User: The target is a BlaI/MecI/CopY family transcriptional regulator: MKILTGREFEVMKVIWDANKSLSAGEIQNKLPDLSIYSVQQVLRKLLKDGFVYIEKSKIQVKALTRFFAPVIKESDYVHSFISPQSSFEIASWLIQETQDKEAIQRIEKLIREKKKEWESLDE

The starting binder is a nanobody: EVQLVESGGGLVQPGGSLRLSCAASGSLRNVLFEAWYRQAPGKGRELVAGIAKDGDTRYADSVKGRFTISRDNAKNTLYLQMNSLRPEDTAVYYCAFYWYDKSRGHIYQYWGQGTLVTVSS

The predicted pose of the binder on its target:
């Protein structure tokens, strides 16, 4: 997958951390060291490169305001660069350090489902 | 080159149903996101429904409970089931596919030509 530049990653991180689509103004509010023009230029490139899509458009202050959402999850982006060995190490680290019982239960379910899949192929 | 062909639009009375189809040509791999958008006259294009690679679906608030997005991977076709149609659903409906080309390292976007849905009494 294309490697995001530092500015592109900063914009994507704001978008990935949001629970909703964001306008350029909302993104800029989270990135005060960037001008609104810089944010708009980054968004245009991210839109062209397929990292974001326009979820909705509204007329605000007599101008069309576009709201952007991510095409891929952050985990999909990161996973595209990580070797199988590194992926195992990250999963192991997560299991060893997490205090979230629900996360462990979800991981255990995935392991059980995978084992069932292998058992059906052996039969 | 990938081409998208929408079908299933038309004229329907309020409360009626339509099913839109979007057939993709060729062999698509690594599809990341598939969506239906609509554009009413004088308005911006808005997301109606989307389905991500992992199967997560997204719906505009105005269509939740009435519209259902689905796909048939064997037929390489995206569907939009539209029930309980209202006059405000009148728009040109577009399908869009986002896919990842591993050899070029790029995400590509493909858009259909659009299909008109008119809801009027």
């Amino acid at each position: 997958m294309k490697i995001l530049t530092g500015r592109e990653f900063e914009v994507m991180k704001v978008i990935w951390d949001a629970n909703k689509s964001l306008s350029a103004g909302e993104i800029q509010n989270k990135l005060p060291d960037l001008s609104i023009y810089s944010v708009q230029q980054v968004l245009r490139k991210l839109l062209k490169d397929g990292f974001v899509y326009i979820e909705k458009s509204k007329i605000q202050v007599k101008a069309l305001t576009r709201f952007f959402a991510p095409v891929i999850k952050e985990s999909d982006y990161v996973h595209s660069f990580i070797s199988p060995q590194s992926s195992f190490e990250i999963a192991s680290w997560l299991i060893q350090e997490t205090q979230d019982k629900e996360a462990i239960q979800r991981i255990e379910k995935l392991i059980r489902e995978k084992k069932k899949e292998w058992e059906s192929l052996d039969e | 080159e990938v081409q998208l062909v929408e079908s299933g639009g038309g004229l329907v009375q309020p409360g009626g149903s339509l099913r839109l189809s979007c057939a993709a040509s060729g062999s698509l791999r690594n599809v990341l996101f598939e969506a239906w958008y609509r554009q009413a006259p004088g308005k911006g294009r808005e997301l109606v429904a989307g389905i991500a690679k992992d199967g997560d679906t997204r719906y505009a608030d105005s269509v939740k409970g009435r519209f259902t997005i689905s796909r048939d991977n064997a037929k390489n076709t995206l569907y939009l089931q539209m029930n309980s149609l209202r006059p405000e659903d009148t728009a040109v409906y577009y399908c869009a596919f986002y896919w990842y080309d591993k050899s070029r390292g790029h995400i590509y976007q493909y858009w259909g030509q659009g299909t008109l849905v008119t809801v009027s009494s």

Where do they meet?

Advisor: The target's site includes Met1 and Lys2, stretches from Leu47 to Glu55 and Pro70 to Lys73, and helical residues between Asp76 and Phe81. Numbering is sequential along each chain, not by an antibody scheme. Every structure and binding outcome here is computed, and none is measured.

User: Each trial alters the incumbent, the best binder so far. Would p.Asp54Tyr with p.Gly105Leu compromise its hold?

Advisor: Yes, that is the prediction. Binder Asp54 forms a salt bridge with target Lys73, and binder Gly105 a backbone hydrogen bond with target Lys2. The variant cannot be placed reliably, and neither replacement can be blamed alone.

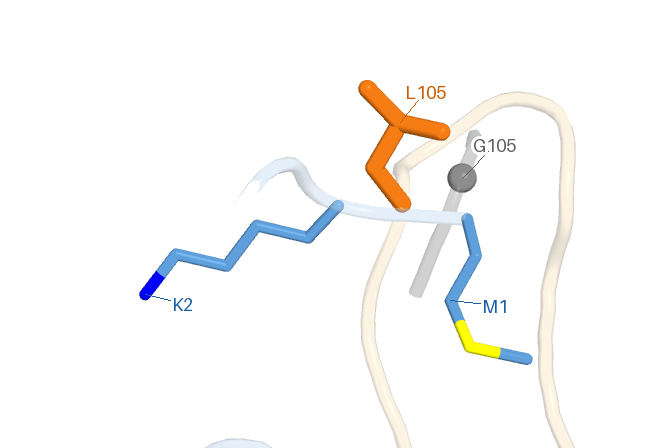
Here p.Gly105Leu is overlaid on the incumbent's pose, with the old residue gray, the new orange, and target Met1 and Lys2 blue. Dashes in these pictures mark polar contacts in a single prediction; the text goes by what most predictions agree on, which may be fewer bonds.

User: Do p.Phe33Leu, p.Lys53Tyr and p.Arg58Tyr compromise recognition?

Advisor: Yes, predicted recognition suffers badly. In the incumbent, Phe33 rests against target Tyr53, Lys53 pairs with target Asp76, and Arg58 hydrogen-bonds to target Tyr53 and the target's Pro70 backbone. Disturbing all three may remove too much support, but no dependable pose confirms this.

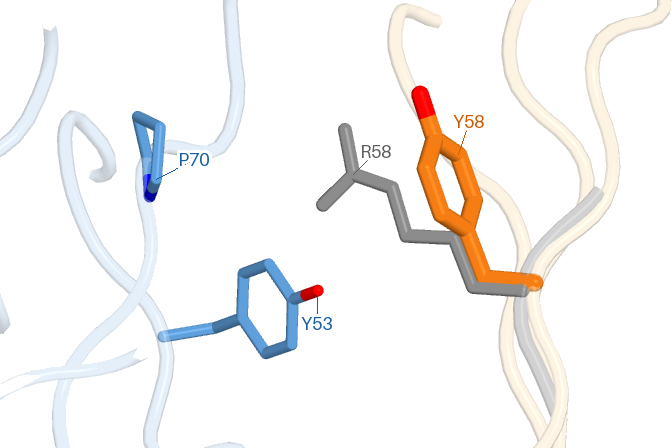
The p.Arg58Tyr replacement is overlaid near target Tyr53 and Pro70.

User: Give a verdict on p.Leu32Asn: tighter, looser or the same?

Advisor: Looser, as modelled. Binder Leu32, in CDR1, lies against target Val71 and Ile72. Polar asparagine may cover that greasy pair less well in this background, though its placement is uncertain.

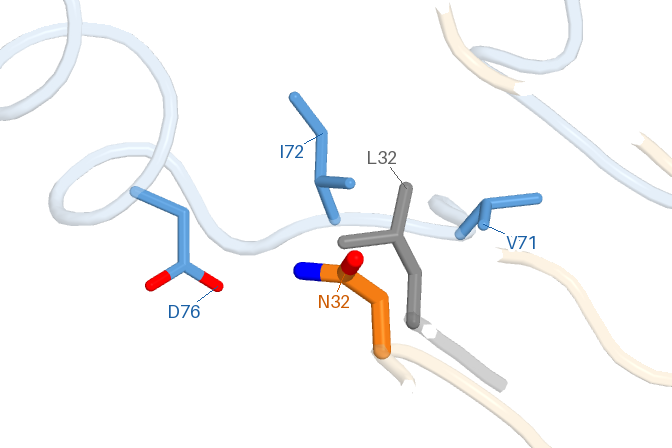
The p.Leu32Asn replacement appears with target Val71, Ile72 and Asp76.

User: Would binding be better or worse after p.Leu32Tyr, p.Tyr98Arg and p.Gln109Ser?

Advisor: Far worse, by prediction. Besides the Leu32 contacts, the binder risks Tyr98's packing against target Gly50 and Val71, and Gln109's hydrogen bonds to the target backbone at Leu47 and Lys48. Arginine brings charge to a nonpolar patch and serine has less reach, but without a trustworthy pose these are only possible causes.

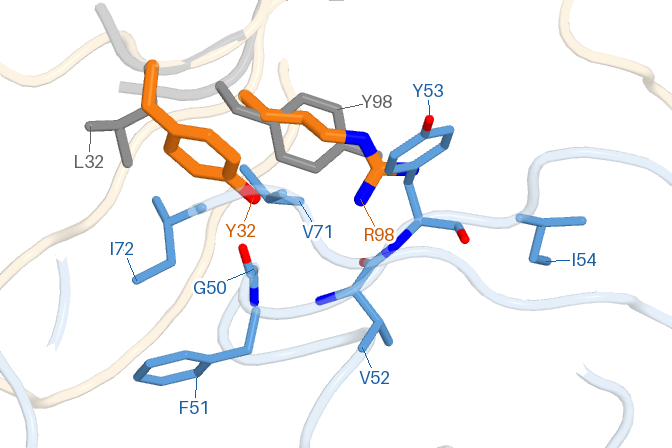
Both p.Tyr98Arg and p.Leu32Tyr are overlaid near target Gly50, Tyr53, Val71 and Ile72.

User: Is the p.Ile107Ala version a better binder than the incumbent?

Advisor: No, it is predicted to be poorer. Binder Ile107, in CDR3, sits against target Gly50 and Phe81's fellow aromatic, target Phe51. No clear pose emerges with alanine, which is probably too short to cover that surface.

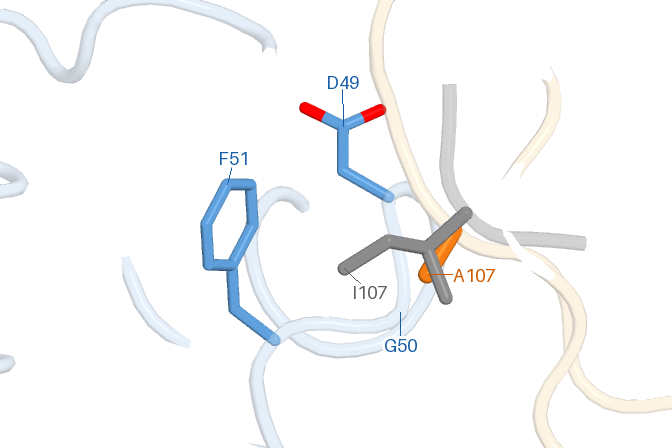
The p.Ile107Ala replacement is overlaid beside target Asp49, Gly50 and Phe51.

User: Would p.Arg58His with p.Tyr98Phe weaken the hold?

Advisor: Yes, the computed hold weakens greatly. Histidine has less reach than binder Arg58 for hydrogen bonding, while phenylalanine keeps binder Tyr98's ring but drops its hydroxyl. The variant's placement is unresolved, as is which change matters. The starting design remains the incumbent.

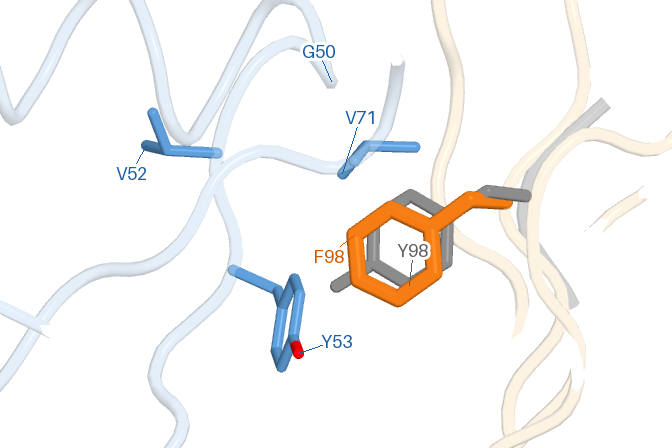
The p.Tyr98Phe replacement is overlaid near target Gly50, Tyr53 and Val71.

User: Do p.Ala52His, p.Lys102Arg and p.His106Thr compromise recognition?

Advisor: No, predicted recognition improves, and all three carry forward. Binder Ala52, in CDR2, has no lasting contact, whereas histidine touches target Val71 and hydrogen-bonds to its backbone. Binder positions 102 and 106 make no steady contact before or after, and binder Arg58 loses its bond to target Tyr53. The histidine is a plausible contributor, but is not tested alone.

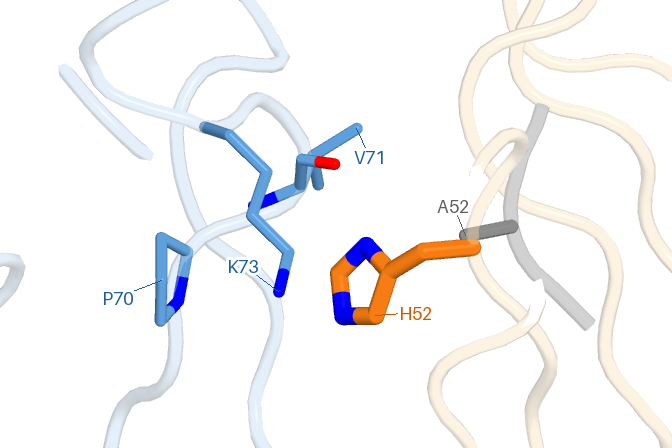
The p.Ala52His replacement appears with target Pro70, Val71 and Lys73.

User: Tighter, looser or the same with p.Lys53Tyr and p.Arg58Asn?

Advisor: Looser, the model suggests. The incumbent's Lys53 and Arg58 form salt bridges with target Asp76 and Glu55, respectively. Tyrosine instead hydrogen-bonds to target Asp76, and asparagine to target Tyr53 and Glu55. Neutral bonds may not repay losing both charge pairs.

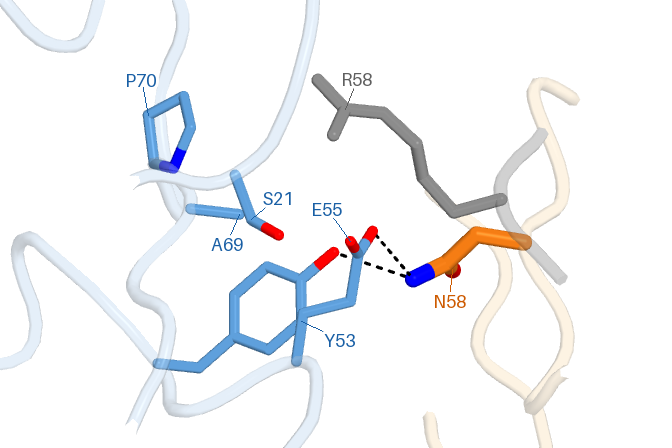
The p.Arg58Asn replacement appears with target Tyr53, Glu55 and Pro70.

User: Better or worse after p.Asp56Pro, p.Tyr98His and p.Tyr100Leu?

Advisor: Neither; predicted binding is similar, so the incumbent stays. Proline gives up a salt bridge to target Lys73, histidine retains contact with target Val71, and leucine still touches target Met1 but loses the bond to its backbone. Elsewhere, binder Lys53 loses its salt bridge, while binder Tyr37 meets target Tyr53 and binder Leu47 gains a backbone bond with target Glu55, perhaps compensating.

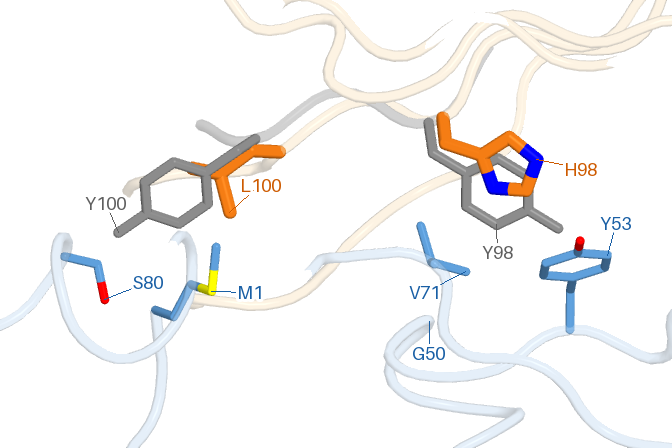
Both p.Tyr98His and p.Tyr100Leu appear with target Met1, Gly50, Val71 and Ser80.

User: Does p.Phe33Ala make a better binder?

Advisor: No, a poorer one is expected. Binder Phe33 leans on target Tyr53, while alanine only grazes target Val71. The pose shifts, and binder His52 gains a hydrogen bond to target Asp76. The lost ring seems to help seat the binder.

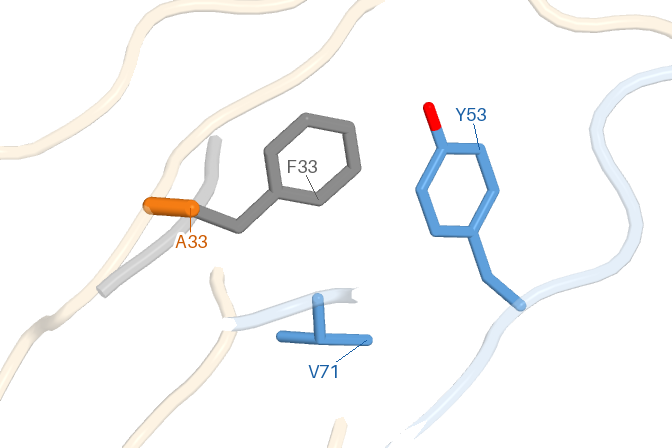
The p.Phe33Ala replacement appears with target Tyr53 and Val71.

User: Would p.Leu32Asn with p.Arg58Thr compromise the hold?

Advisor: Unlikely; the predicted hold tightens, and both are kept. Asparagine retains contact with target Ile72 but not Val71, and threonine exchanges the salt bridge to target Glu55 for a hydrogen bond. Binder Phe33 and Ile107 now reach target Val71 and Ile72, respectively, although binder Gly105 loses its backbone bond. Since p.Leu32Asn alone fares worse in the starting design, its effect may depend on its surroundings, or threonine may outweigh its cost.

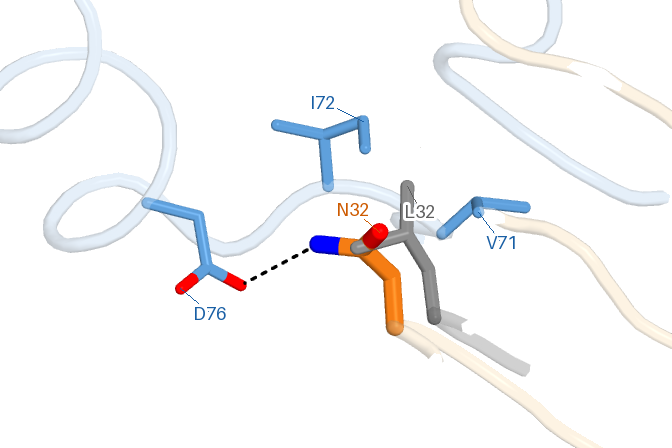
The p.Leu32Asn replacement is shown beside target Val71, Ile72 and Asp76.

User: Does p.Tyr100Arg compromise recognition?

Advisor: Yes, modelled recognition declines. Binder Tyr100 touches target Met1 and Ser80 and hydrogen-bonds to that methionine's backbone. Arginine keeps only the methionine packing. The earlier leucine variant also lacks the bond yet holds level, so charge may be the difficulty, though that variant has other replacements too.

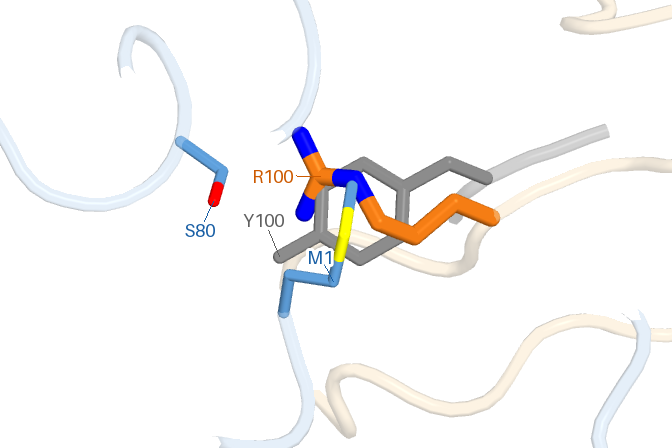
The p.Tyr100Arg replacement appears with target Met1 and Ser80.

User: What is the verdict on p.Gly105Val?

Advisor: Tighter in the prediction, making it the incumbent. Glycine only brushes target Met1 and Lys2, whereas valine nestles against target Met1, Tyr77 and Phe81, apparently filling a hydrophobic patch. Binder His52 moves its contacts from target Pro70 and Lys73 to target Tyr53. Leucine's poorer showing here could reflect its different shape or the accompanying p.Asp54Tyr.

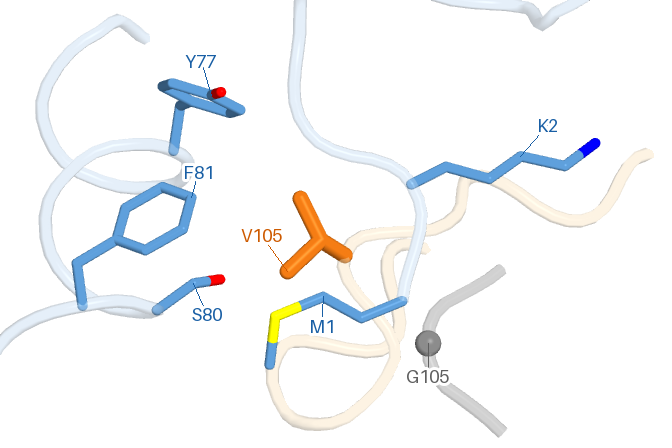
The p.Gly105Val replacement appears with target Met1, Tyr77 and Phe81.

User: Would binding be better or worse after p.Ser103Pro?

Advisor: Neither; it is expected to be similar, and proline is not kept. Both residues merely skim target Met1. Binder Lys53 gains a salt bridge with target Asp76, and binder Val105 a backbone bond with target Lys2, without evident benefit.

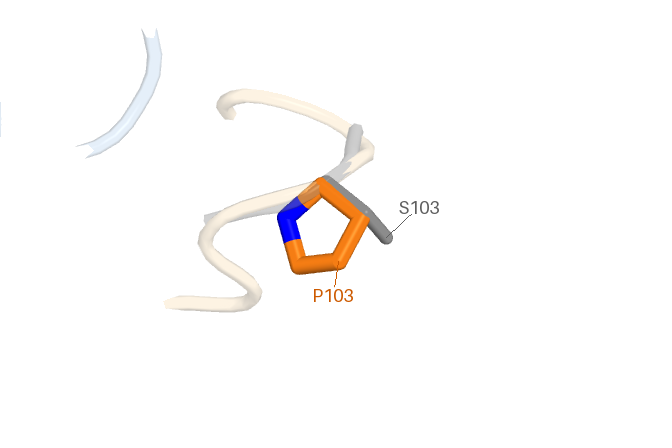
The p.Ser103Pro replacement is shown with no target residue close enough to draw.

User: Do p.Phe33Leu, p.Asp54Ile and p.Tyr100Ile together beat the incumbent?

Advisor: No, predicted binding is poorer. The pose shifts, with binder Leu33 meeting target Val71 instead of Tyr53. Binder Ile54 touches target Lys73 but cannot pair with its charge. The incumbent's Tyr100 lies against target Ile72, Asp76 and Tyr77 and hydrogen-bonds to target Ser80; isoleucine offers only packing, against target Asp76, His79 and Ser80. Any of these changes could contribute.

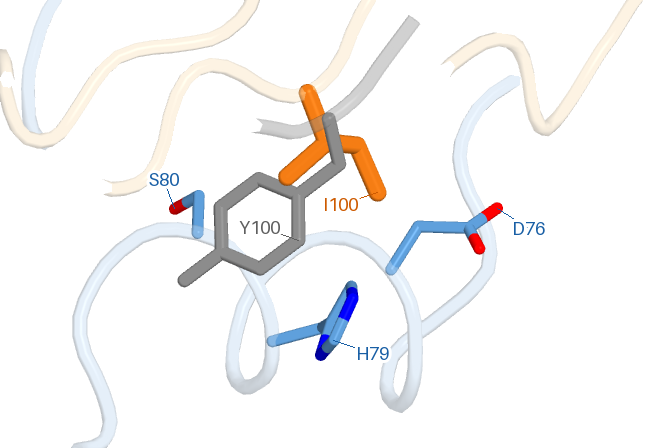
The p.Tyr100Ile replacement appears near target Asp76, His79 and Ser80, with the incumbent overlaid on the new pose.

User: Would p.Arg102Lys, p.Thr106Lys and p.Ile107His loosen the hold?

Advisor: Yes, sharply, according to the model. By now binder Arg102 hydrogen-bonds to target His79 and Ser80, and binder Ile107 covers target Gly50, Phe51 and Ile72, while binder Thr106 hardly reaches target Lys2. Lysine may not reproduce arginine's bonds, and polar histidine may suit the nonpolar patch poorly, but the variant has no reliable pose.

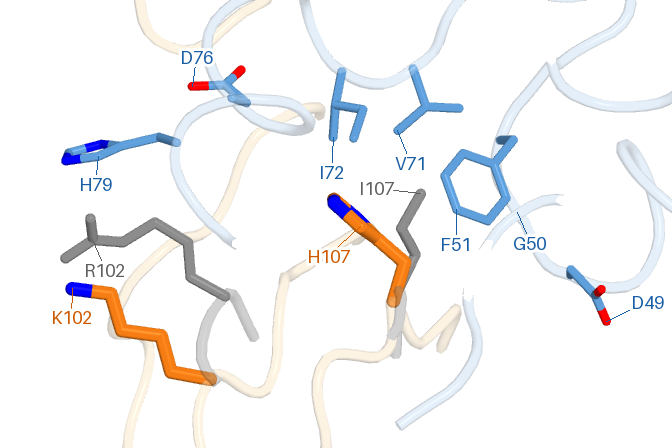
Both p.Ile107His and p.Arg102Lys are overlaid near target Gly50, Phe51, Ile72 and His79.

User: Does p.Ser103Met compromise recognition?

Advisor: No, predicted recognition is about the same, and the incumbent stays. Like serine, methionine scarcely meets target Met1, although binder Val105 gains a backbone bond with target Lys2. This side chain seems peripheral.

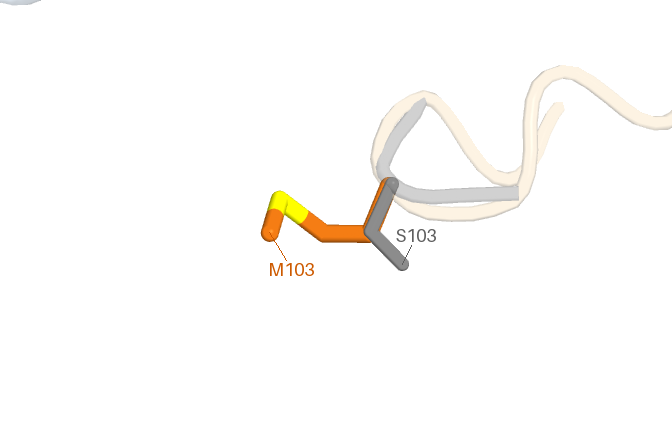
The p.Ser103Met replacement is shown with no target residue in drawing range.

User: Tighter, looser or the same with p.Phe33Pro, p.Tyr100His and p.Arg104Tyr?

Advisor: Much looser, as computed. The binder gives up Phe33's ring and shortens the well-connected Tyr100. Its Arg104 bonds to target Lys2 through the backbone, which tyrosine could in principle preserve. With no credible placement, the cause stays open.

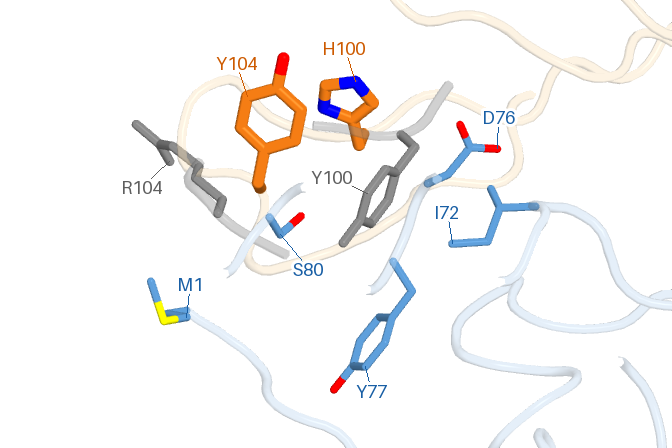
Both p.Tyr100His and p.Arg104Tyr are overlaid near target Met1, Ile72, Asp76, Tyr77 and Ser80.

User: Which design is best overall, and what does this target want?

Advisor: The best carries p.Leu32Asn, p.Ala52His, p.Arg58Thr, p.Lys102Arg, p.Gly105Val and p.His106Thr, and is predicted to bind far better than the start, with a confidently modelled interface: EVQLVESGGGLVQPGGSLRLSCAASGSLRNVNFEAWYRQAPGKGRELVAGIHKDGDTTYADSVKGRFTISRDNAKNTLYLQMNSLRPEDTAVYYCAFYWYDRSRVTIYQYWGQGTLVTVSS

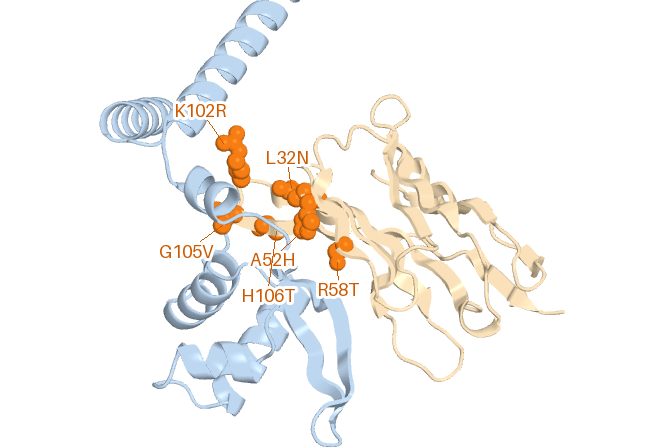
The final complex shows the target pale blue, the binder pale orange, and side chains differing from the start as orange spheres.

The predictions favor branched hydrophobic side chains in CDR3: Val105 against target Met1, Tyr77 and Phe81, and Ile107 against target Gly50, Phe51 and Ile72. They also favor binder rings, with Phe33 and His52 on target Tyr53, Tyr98 on target Val71, and Tyr100 along target Ile72, Asp76 and Tyr77. Polar partners complete the interface: binder Asp54 for target Lys73, binder Thr58 for target Glu55, and binder Arg102 for target His79 and Ser80.

They disfavor shrinking binder positions 33 or 107 to alanine, placing arginine at 100 and, less certainly, changing several contacting residues at once. Binder position 103 tolerates both replacements tried but gains nothing from them.